# Fitting a nanobody to a strand and a helix

A strand and a helix ask different things of a binder. An exposed strand offers backbone groups that need precisely placed hydrogen-bond partners, while a helix presents mostly side chains. This site, on an Lsr2 DNA-binding domain-containing protein from Streptomycetaceae, has both, and it mixes hydrophobic residues with glutamates and lysines. The chemical problem is to cover nonpolar surface without stripping water from charges that then find no partner.

The target sequence: MPIEVVQQVKVNVDGVTYRGELGDKKVITQLEAKLTAYEKSKTDLDEFLAEHGIQREAASTPASPAPKRNRSAGKPGPDASAVRAWAKGKGMEVNDRGAIPKHIVDAYLKENG

The starting binder, a nanobody (VHH) of 119 residues: QVQLQESGGGLVQSGGSLRLSCAASRNISLYKNMGWYRQAPGNQRELVASIDDNGGTNYVDSVKGRFTISRDIAENTVYLQMNSLNPEDTAVYYCKGLLRLGSFYVDYWGKGTQVTVSS

Predicted structure:
């Protein structure tokens, strides 16, 4: 019997959203296994880099004009990655790239601010 | 063999009630969040109600007091009790589960169940 029940799936991998229809439980199981294996490989690499002092190259903040500091007085916006993770945990629809809708950011700050 | 399967939709007169069920193929405690969404023709899919892994619930304003989301962990099922239905509730209702796999979140959706409320 061809599977007429269509399972929709959405996942974000490295900032890219993948969306599709999966009707086969075996394919779903393989997807989850591949994501888990990918996570483990990334974690193993991160641990290796940290162990050997190979650090993420961040944008320098040179001796810049004072207003750029954005310390507590500047009050930077919330981390987009944290807001997206929180929104997904609440069942909210949020894009994995681009600007986060203001209502989602506001809801995050209301609950976590 | 599906991840999420909705049932309980149908035709009901205005003022009536329906109970939707979403049977999961895995322990529903593994979902960080589960919920019901609906989509009427010509509209975007909207959240109706959700329940998180701590049992916390959330409802869109238009259904508060009329709809109740609940879950039965032993039966691996999430329910939406819909009371005082009106024609504006007519839509396809979808169950969604948000699975956390380490740092990844995977959304699973059922195929939907039609709810039609006649005046």
């Amino acid at each position: 019997m061809p599977i007429e029940v269509v399972q929709q799936v959405k996942v974000n991998v490295d900032g890219v959203t993948y969306r599709g229809e999966l009707g086969d439980k075996k394919v779903i199981t393989q997807l989850e296994a591949k994501l888990t294996a990918y996570e483990k490989s990334k974690t193993d690499l991160d641990e290796f880099l940290a162990e050997h002092g190979i650090q993420r190259e961040a944008a320098s903040t040179p001796a810049s004009p004072a207003p750029k500091r954005n310390r507590s007085a500047g009050k930077p916006g919330p981390d987009a990655s944290a807001v997206r993770a929180w929104a997904k945990g609440k069942g909210m629809e949020v894009n994995d790239r681009g600007a986060i809708p203001k209502h989602i950011v506001d809801a995050y700050l209301k609950e976590n601010g | 063999q599906v991840q999420l399967q909705e049932s309980g939709g149908g035709l009901v007169q205005s003022g009536g009630s329906l109970r939707l069920s979403c049977a999961a193929s895995r322990n529903i405690s593994l979902y960080k969040n589960m919920g019901w969404y609906r989509q009427a023709p010509g509209n975007q899919r909207e959240l109706v109600a959700s329940i998180d892994d701590n049992g916390g619930t959330n409802y869109v304003d238009s259904v508060k007091g009329r709809f109740t989301i609940s879950r039965d962990i032993a039966e691996n099922t999430v329910y939406l009790q819909m009371n005082s239905l009106n024609p504006e509730d007519t839509a396809v209702y979808y169950c969604k589960g948000l699975l956390r796999l380490g740092s990844f979140y995977v959304d699973y959706w059922g195929k939907g169940t039609q709810v039609t409320v006649s005046s």

All structures and outcomes here are model predictions, and experiments could give different answers. Residues are numbered sequentially along each chain, not by an antibody scheme. Each variant is made from the current lead and compared with it. At first that is the starting design, which the model cannot place reliably on the target.

## 1. Y108S

The swap Y108S, in the binder's CDR3 loop, comes out behind in the prediction and is dropped. It trades a large aromatic ring for a small polar group, but neither design has a dependable pose, so contacts cannot explain the result.

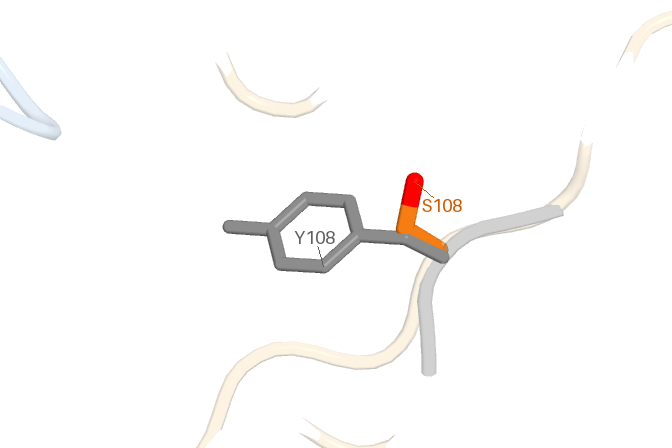
Y108S with the old binder laid onto the new pose, the old side chain gray and the new one orange; target residues, blue in close-ups, are too distant to be drawn here. The close-ups each come from a single predicted structure, whose polar contacts are dashed; the text follows the consensus of the predictions, so the two can differ.

## 2. R100H/L101I/S103R

With R100H/L101I/S103R in CDR3, the nanobody is more likely to bind, by the model, and this variant becomes the current lead. A defined pose now appears. Binder H100 rests against target A85 and hydrogen-bonds to its backbone, while binder I101 lies on the target helix at E32, L35 and T36.

Binder R103 forms salt bridges with target E39, D46 and D79 and a hydrogen bond with T43, although the target's positive K42 is close. A branched hydrocarbon beside leucine and a cation among acids both make chemical sense, but the three swaps arrive together and none can take the credit alone.

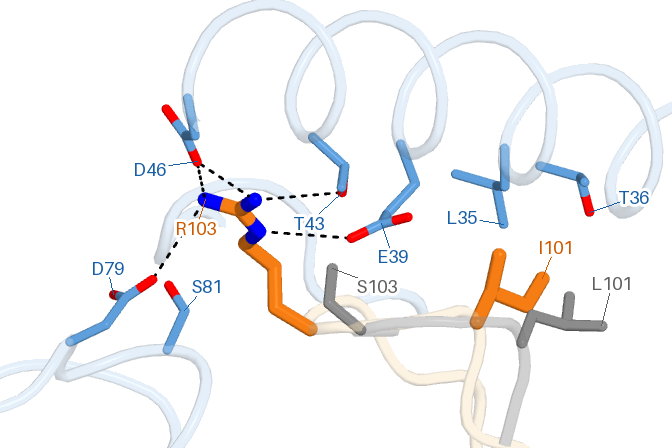
S103R and L101I, with target residues including L35, T36, E39, T43, D46 and D79.

## 3. Y108N

Y108N is expected to reduce affinity, so the current lead stands. The binder's tyrosine covers target Q7, V9 and I28 and hydrogen-bonds to E32, bridging strand and helix. With asparagine, the model no longer settles on a pose. A short amide probably cannot supply the same reach or nonpolar surface.

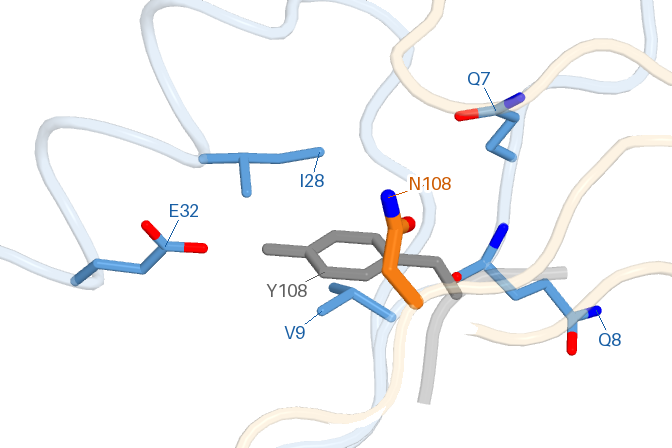
Y108N, with target Q7, Q8, V9, I28 and E32.

## 4. R26G

In CDR1, R26G is inferior by the score and is not kept. Binder R26 forms a salt bridge with target E32, whereas glycine makes no lasting contact. The lost charge pair is the simplest explanation, though glycine may also loosen the loop.

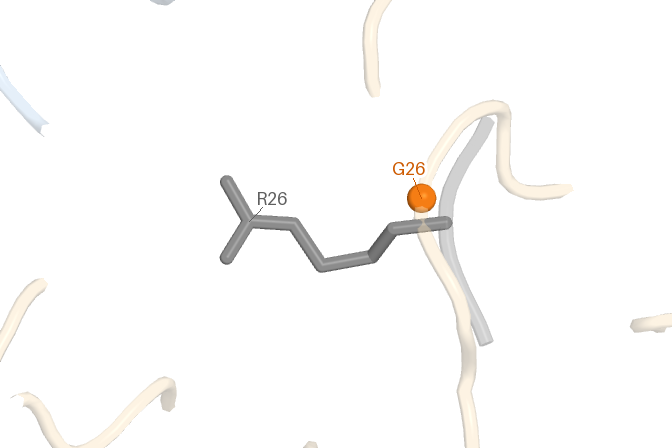
R26G with the old binder laid onto the new pose, and no target residue near enough to draw.

## 5. F104S

The CDR3 swap F104S comes out ahead in the prediction and is carried forward. The phenylalanine lies against target V13, Y38, E39 and K42. Serine stays against E39, hydrogen-bonds to it through both side chain and backbone, and also bonds to the backbone of target N12. A small hydroxyl group plausibly suits the carboxylate better than a bulky ring does.

The pose also moves. Binder D107 gains a salt bridge with target K90, while binder K96 comes near that same positive charge. Binder N33 loses a hydrogen bond to the backbone of target G89, and binder Y105 leaves target A85.

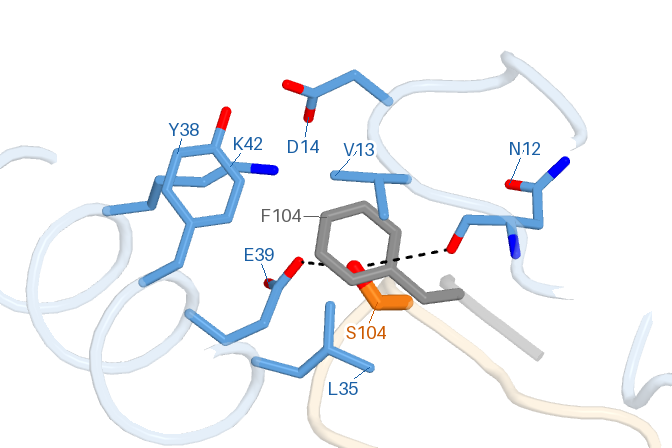
F104S, with target residues including N12, V13, Y38, E39 and K42.

## 6. N58L/K96I/I101S

N58L/K96I/I101S is far less likely to bind, by the model, and is discarded. In the current lead, N58 of CDR2 touches target A85, K96 of CDR3 sits near target K90, and binder I101 covers target E32, L35 and T36. The variant has no reliable pose, despite removing a possible repulsion between lysines. Losing isoleucine's nonpolar surface is a plausible cause, but the swaps are not separated here.

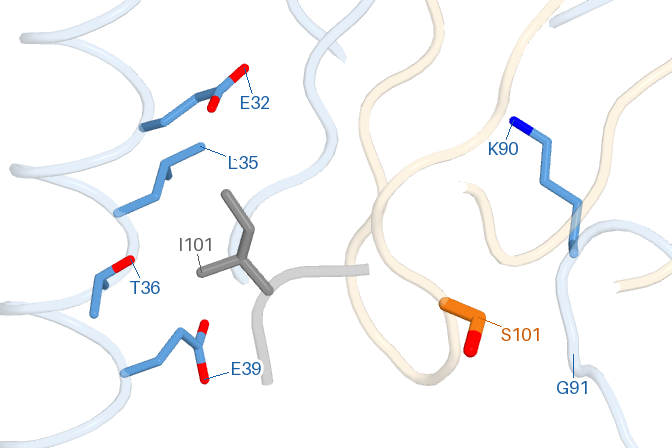
I101S with the variant laid onto the earlier design's pose, showing target E32, L35, T36, E39, K90 and G91.

## 7. N33S

N33S in CDR1 leaves the prediction about level, and the current lead is retained. The asparagine touches target G89. In a shifted pose, serine hydrogen-bonds to target E93 and the backbone of G91. Binder Y37 and L47 also reach E93, and the L47 backbone bonds to target N95. Meanwhile target K90 loses both its salt bridge with binder D107 and its closeness to binder K96. New contacts need not add up to a net gain.

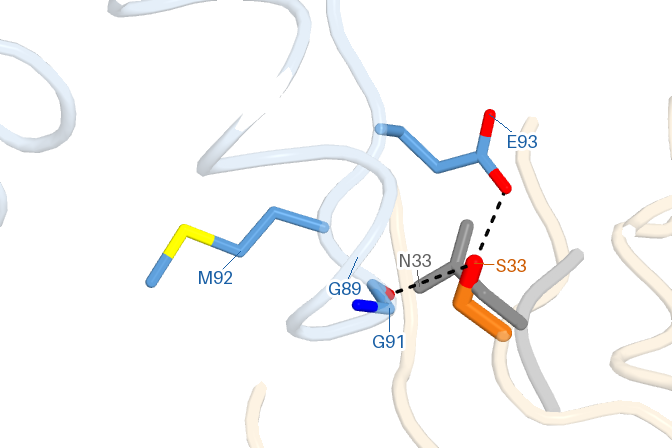
N33S, with target G89, G91, M92 and E93.

## 8. S104Y

By the score, S104Y is inferior, so serine stays. Tyrosine lies against target V13, Y38 and E39 and hydrogen-bonds to D14, and the altered pose brings binder R103 onto target E39, K42 and T43. However, serine's hydrogen bonds to target E39 and N12 are gone. Both aromatic residues seen here trail serine, which suggests that those bonds, or a small size, matter more than added surface.

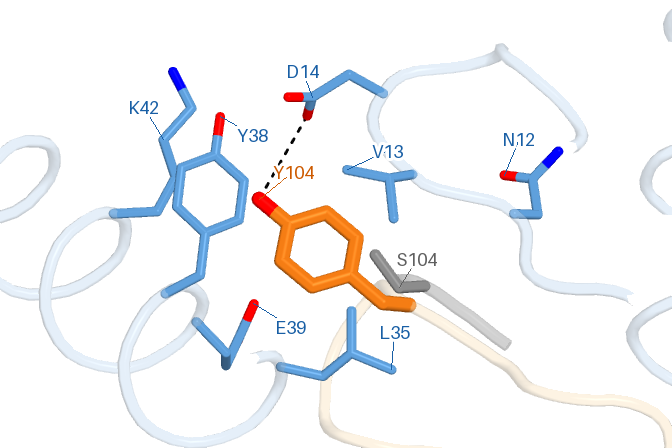
S104Y, with target residues including N12, V13, D14, Y38 and E39.

## 9. K32R

The CDR1 swap K32R is expected to leave affinity about the same and is not adopted. Binder K32 has no consistent partner, while arginine hydrogen-bonds to the backbone of target K90 and touches G91. As the pose adjusts, K90 parts from binder D107 and K96. The gains and losses may simply cancel.

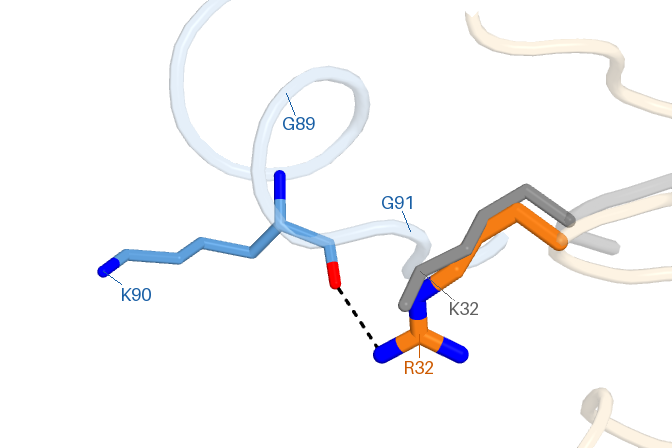
K32R, with target G89, K90 and G91.

## 10. Y108S

Made on the current lead, Y108S comes out far behind in the prediction and is rejected. Serine only grazes target Q8 and V9, giving up tyrosine's fit against Q7, V9 and I28 and its hydrogen bond to E32. The binder moves: its W109 meets target Q8, but its Q3 leaves target Q7 and its D107 loses target K90. Serine has a hydroxyl too, but apparently the ring is needed to fill the space and carry that group to the helix.

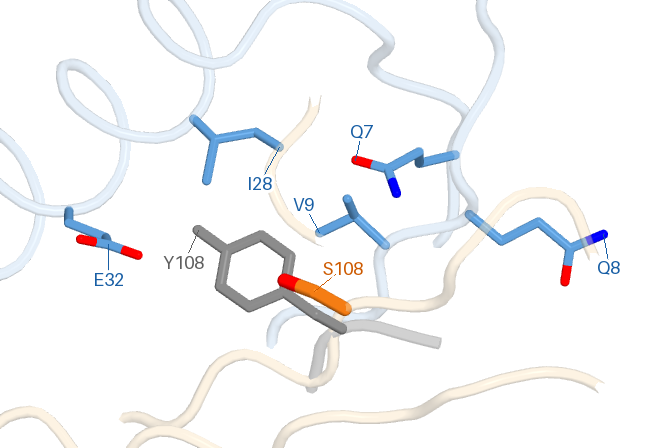
Y108S, with target Q7, Q8, V9, I28 and E32.

## 11. S50A/H100K/V106N

S50A/H100K/V106N is expected to reduce affinity greatly, and the current lead is unchanged. Before the swaps, S50 of CDR2 brushes target A85, binder H100 hydrogen-bonds to the backbone of target K90, and binder V106 sits against target V11. Afterwards the model finds no trustworthy placement. A lysine near K90 could be repelled, and asparagine is a poor partner for valine, but the blame cannot be assigned to one swap.

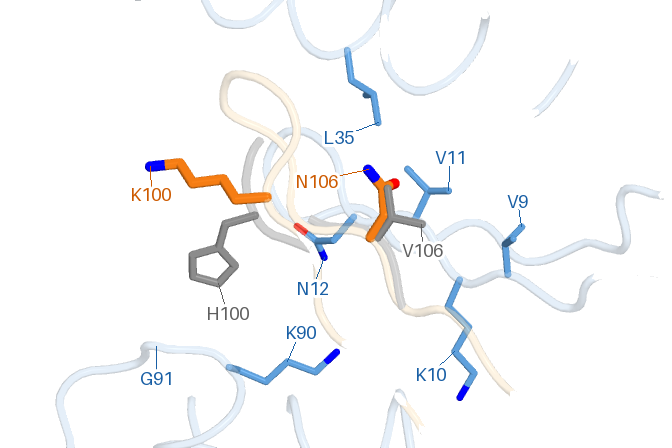
V106N and H100K with the variant laid onto the earlier design's pose, showing target residues including V9, V11, L35 and K90.

## 12. R26Y/L99R/Y108L

The variant R26Y/L99R/Y108L is far inferior by the score and is set aside. All three binder positions contact target E32 in the current lead. Y26 replaces a salt bridge to it with a hydrogen bond, while R99 keeps leucine's contact and adds a salt bridge. L108 still touches target Q7 and I28 but loses V9 and the bond to E32.

Contacts elsewhere change as they do with Y108S. That resemblance points toward the missing tyrosine at 108, although the other swaps may contribute.

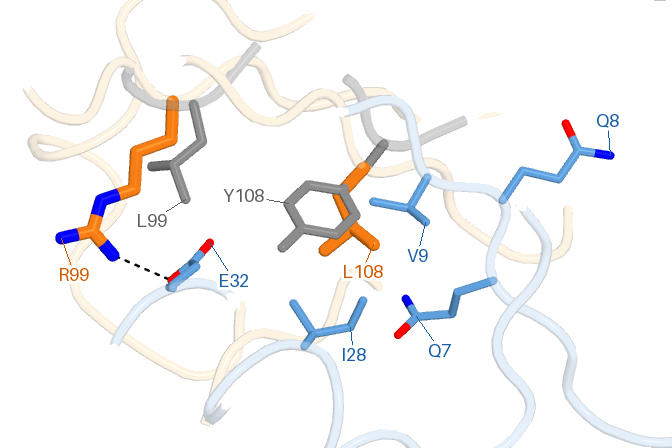
Y108L and L99R, with target Q7, Q8, V9, I28 and E32.

## 13. D107E

D107E in CDR3 is expected to enhance affinity, giving a new current lead. Both residues make a backbone-to-backbone hydrogen bond with target K10. Aspartate also pairs with target K90 but lies near the negative target E111, and in the shifted pose glutamate does neither. Relief of that repulsion may outweigh the lost salt bridge, or the new pose may simply fit better.

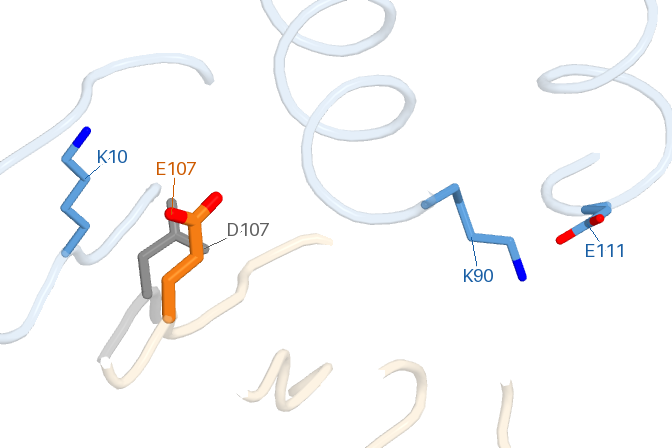
D107E, with target K10, K90 and E111.

## 14. Y105F

With Y105F in CDR3, the nanobody is about as likely to bind, by the model, and tyrosine is retained. Either ring rests on target N12 while the two backbones hydrogen-bond. Phenylalanine also touches target K88 and G89, and the pose moves to bring binder K32 to target G91 and binder N33 and Y37 to target E93. The tyrosine hydroxyl seems dispensable, and extra contacts in this region again bring no clear benefit.

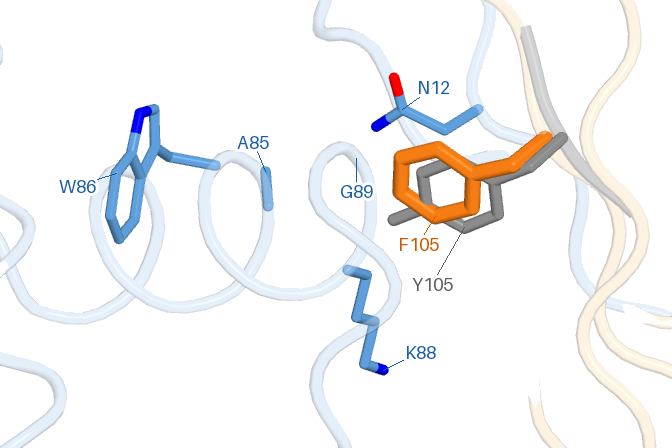
Y105F, with target N12, A85, W86, K88 and G89.

## 15. E107F

The prediction puts E107F far behind, so glutamate stays. The pose changes, but the backbone bond to target K10 survives and the ring adds contact with that lysine. These contacts do not explain so large a drop. Both acids fare better here, perhaps because the position favors a negative or well-hydrated side chain.

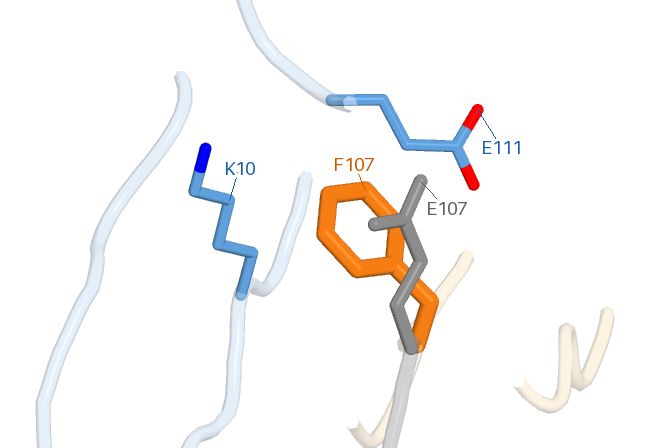
E107F, with target K10 and E111.

## 16. L30D/N54G/Y105T

L30D/N54G/Y105T roughly ties with the current lead by the score and is not carried forward. Binder positions 30 in CDR1 and 54 in CDR2 have no persistent target contact before or after. Binder T105 gives up the ring's contact with target N12 but keeps the backbone bond, and a shift in pose takes binder L99 off target E32. Unless the swaps offset one another, position 105 seems to work mainly through its backbone.

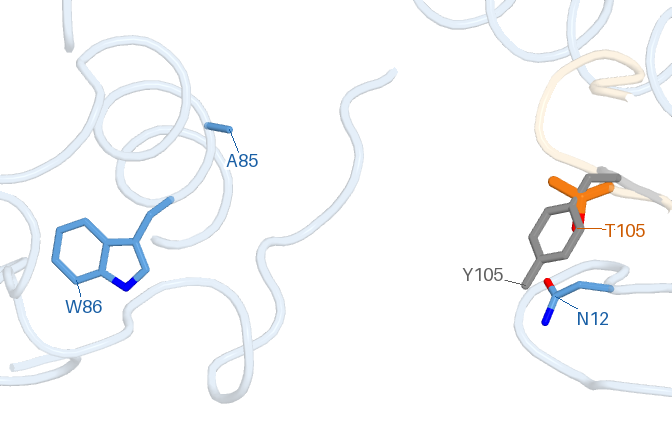
Y105T, with target N12, A85 and W86.

## 17. I101T

By the model, I101T makes binding far less likely, and isoleucine is kept. Binder I101 spans target E32, L35 and T36, whereas threonine, in an altered pose, reaches only L35. Both side chains branch at the beta carbon, but threonine is shorter and polar. This single swap suggests that the helix needs a larger nonpolar partner, consistent with the variant containing I101S.

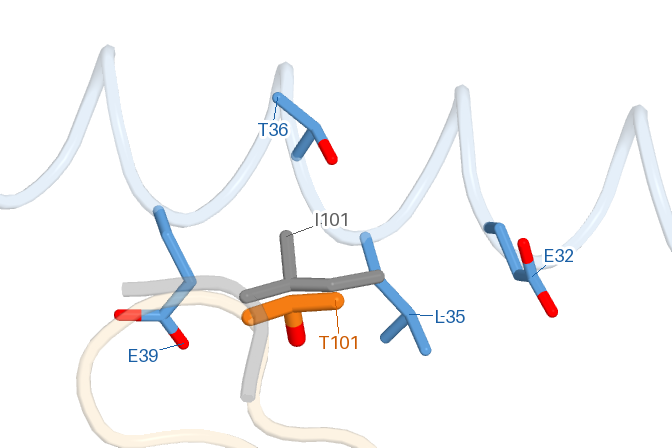
I101T, with target E32, L35, T36 and E39.

## What this target wants from a binder

The best design overall is variant 13, which carries R100H/L101I/S103R/F104S/D107E. It comes out far ahead of the start in the prediction, though the model is only moderately confident of its interface.

Its sequence: QVQLQESGGGLVQSGGSLRLSCAASRNISLYKNMGWYRQAPGNQRELVASIDDNGGTNYVDSVKGRFTISRDIAENTVYLQMNSLNPEDTAVYYCKGLLHIGRSYVEYWGKGTQVTVSS

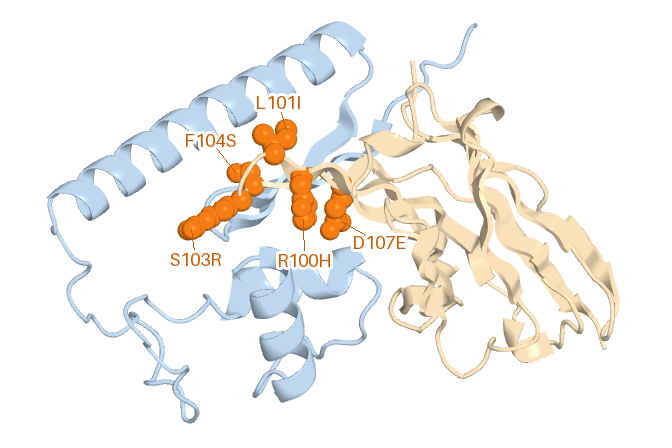
The whole final complex, with the target pale blue, the binder pale orange and the side chains that differ from the start as orange spheres.

The predictions favor a binder that pairs its backbone with the target strand and reaches the helix with side chains. Binder Y105, E107 and W109 bond backbone to backbone with target N12, K10 and Q8, respectively, and binder V106 meets target V11. The binder's framework residues V2, Q3 and L4 extend the contact to target V5 and Q7.

Among binder side chains, the model prefers tyrosine at 108 to link strand and helix, and hydrophobic isoleucine at 101 against target L35 and its neighbors. It also favors arginine at 26 opposite target E32, a small hydrogen-bonding serine at 104 beside target E39, and glutamate over aspartate at 107. Binder H100 and R103 belong to the best design, but their separate value is untested. Binder positions 30, 32, 33, 54 and 105 tolerate the swaps tried.

The predictions argue against shrinking binder Y108, putting a small polar residue at 101, removing the side chain at 26, or placing an aromatic ring at 104 or 107. They show no clear reward for extra contacts around target G89 to E93, and favor preserving the fit along the strand and the helix.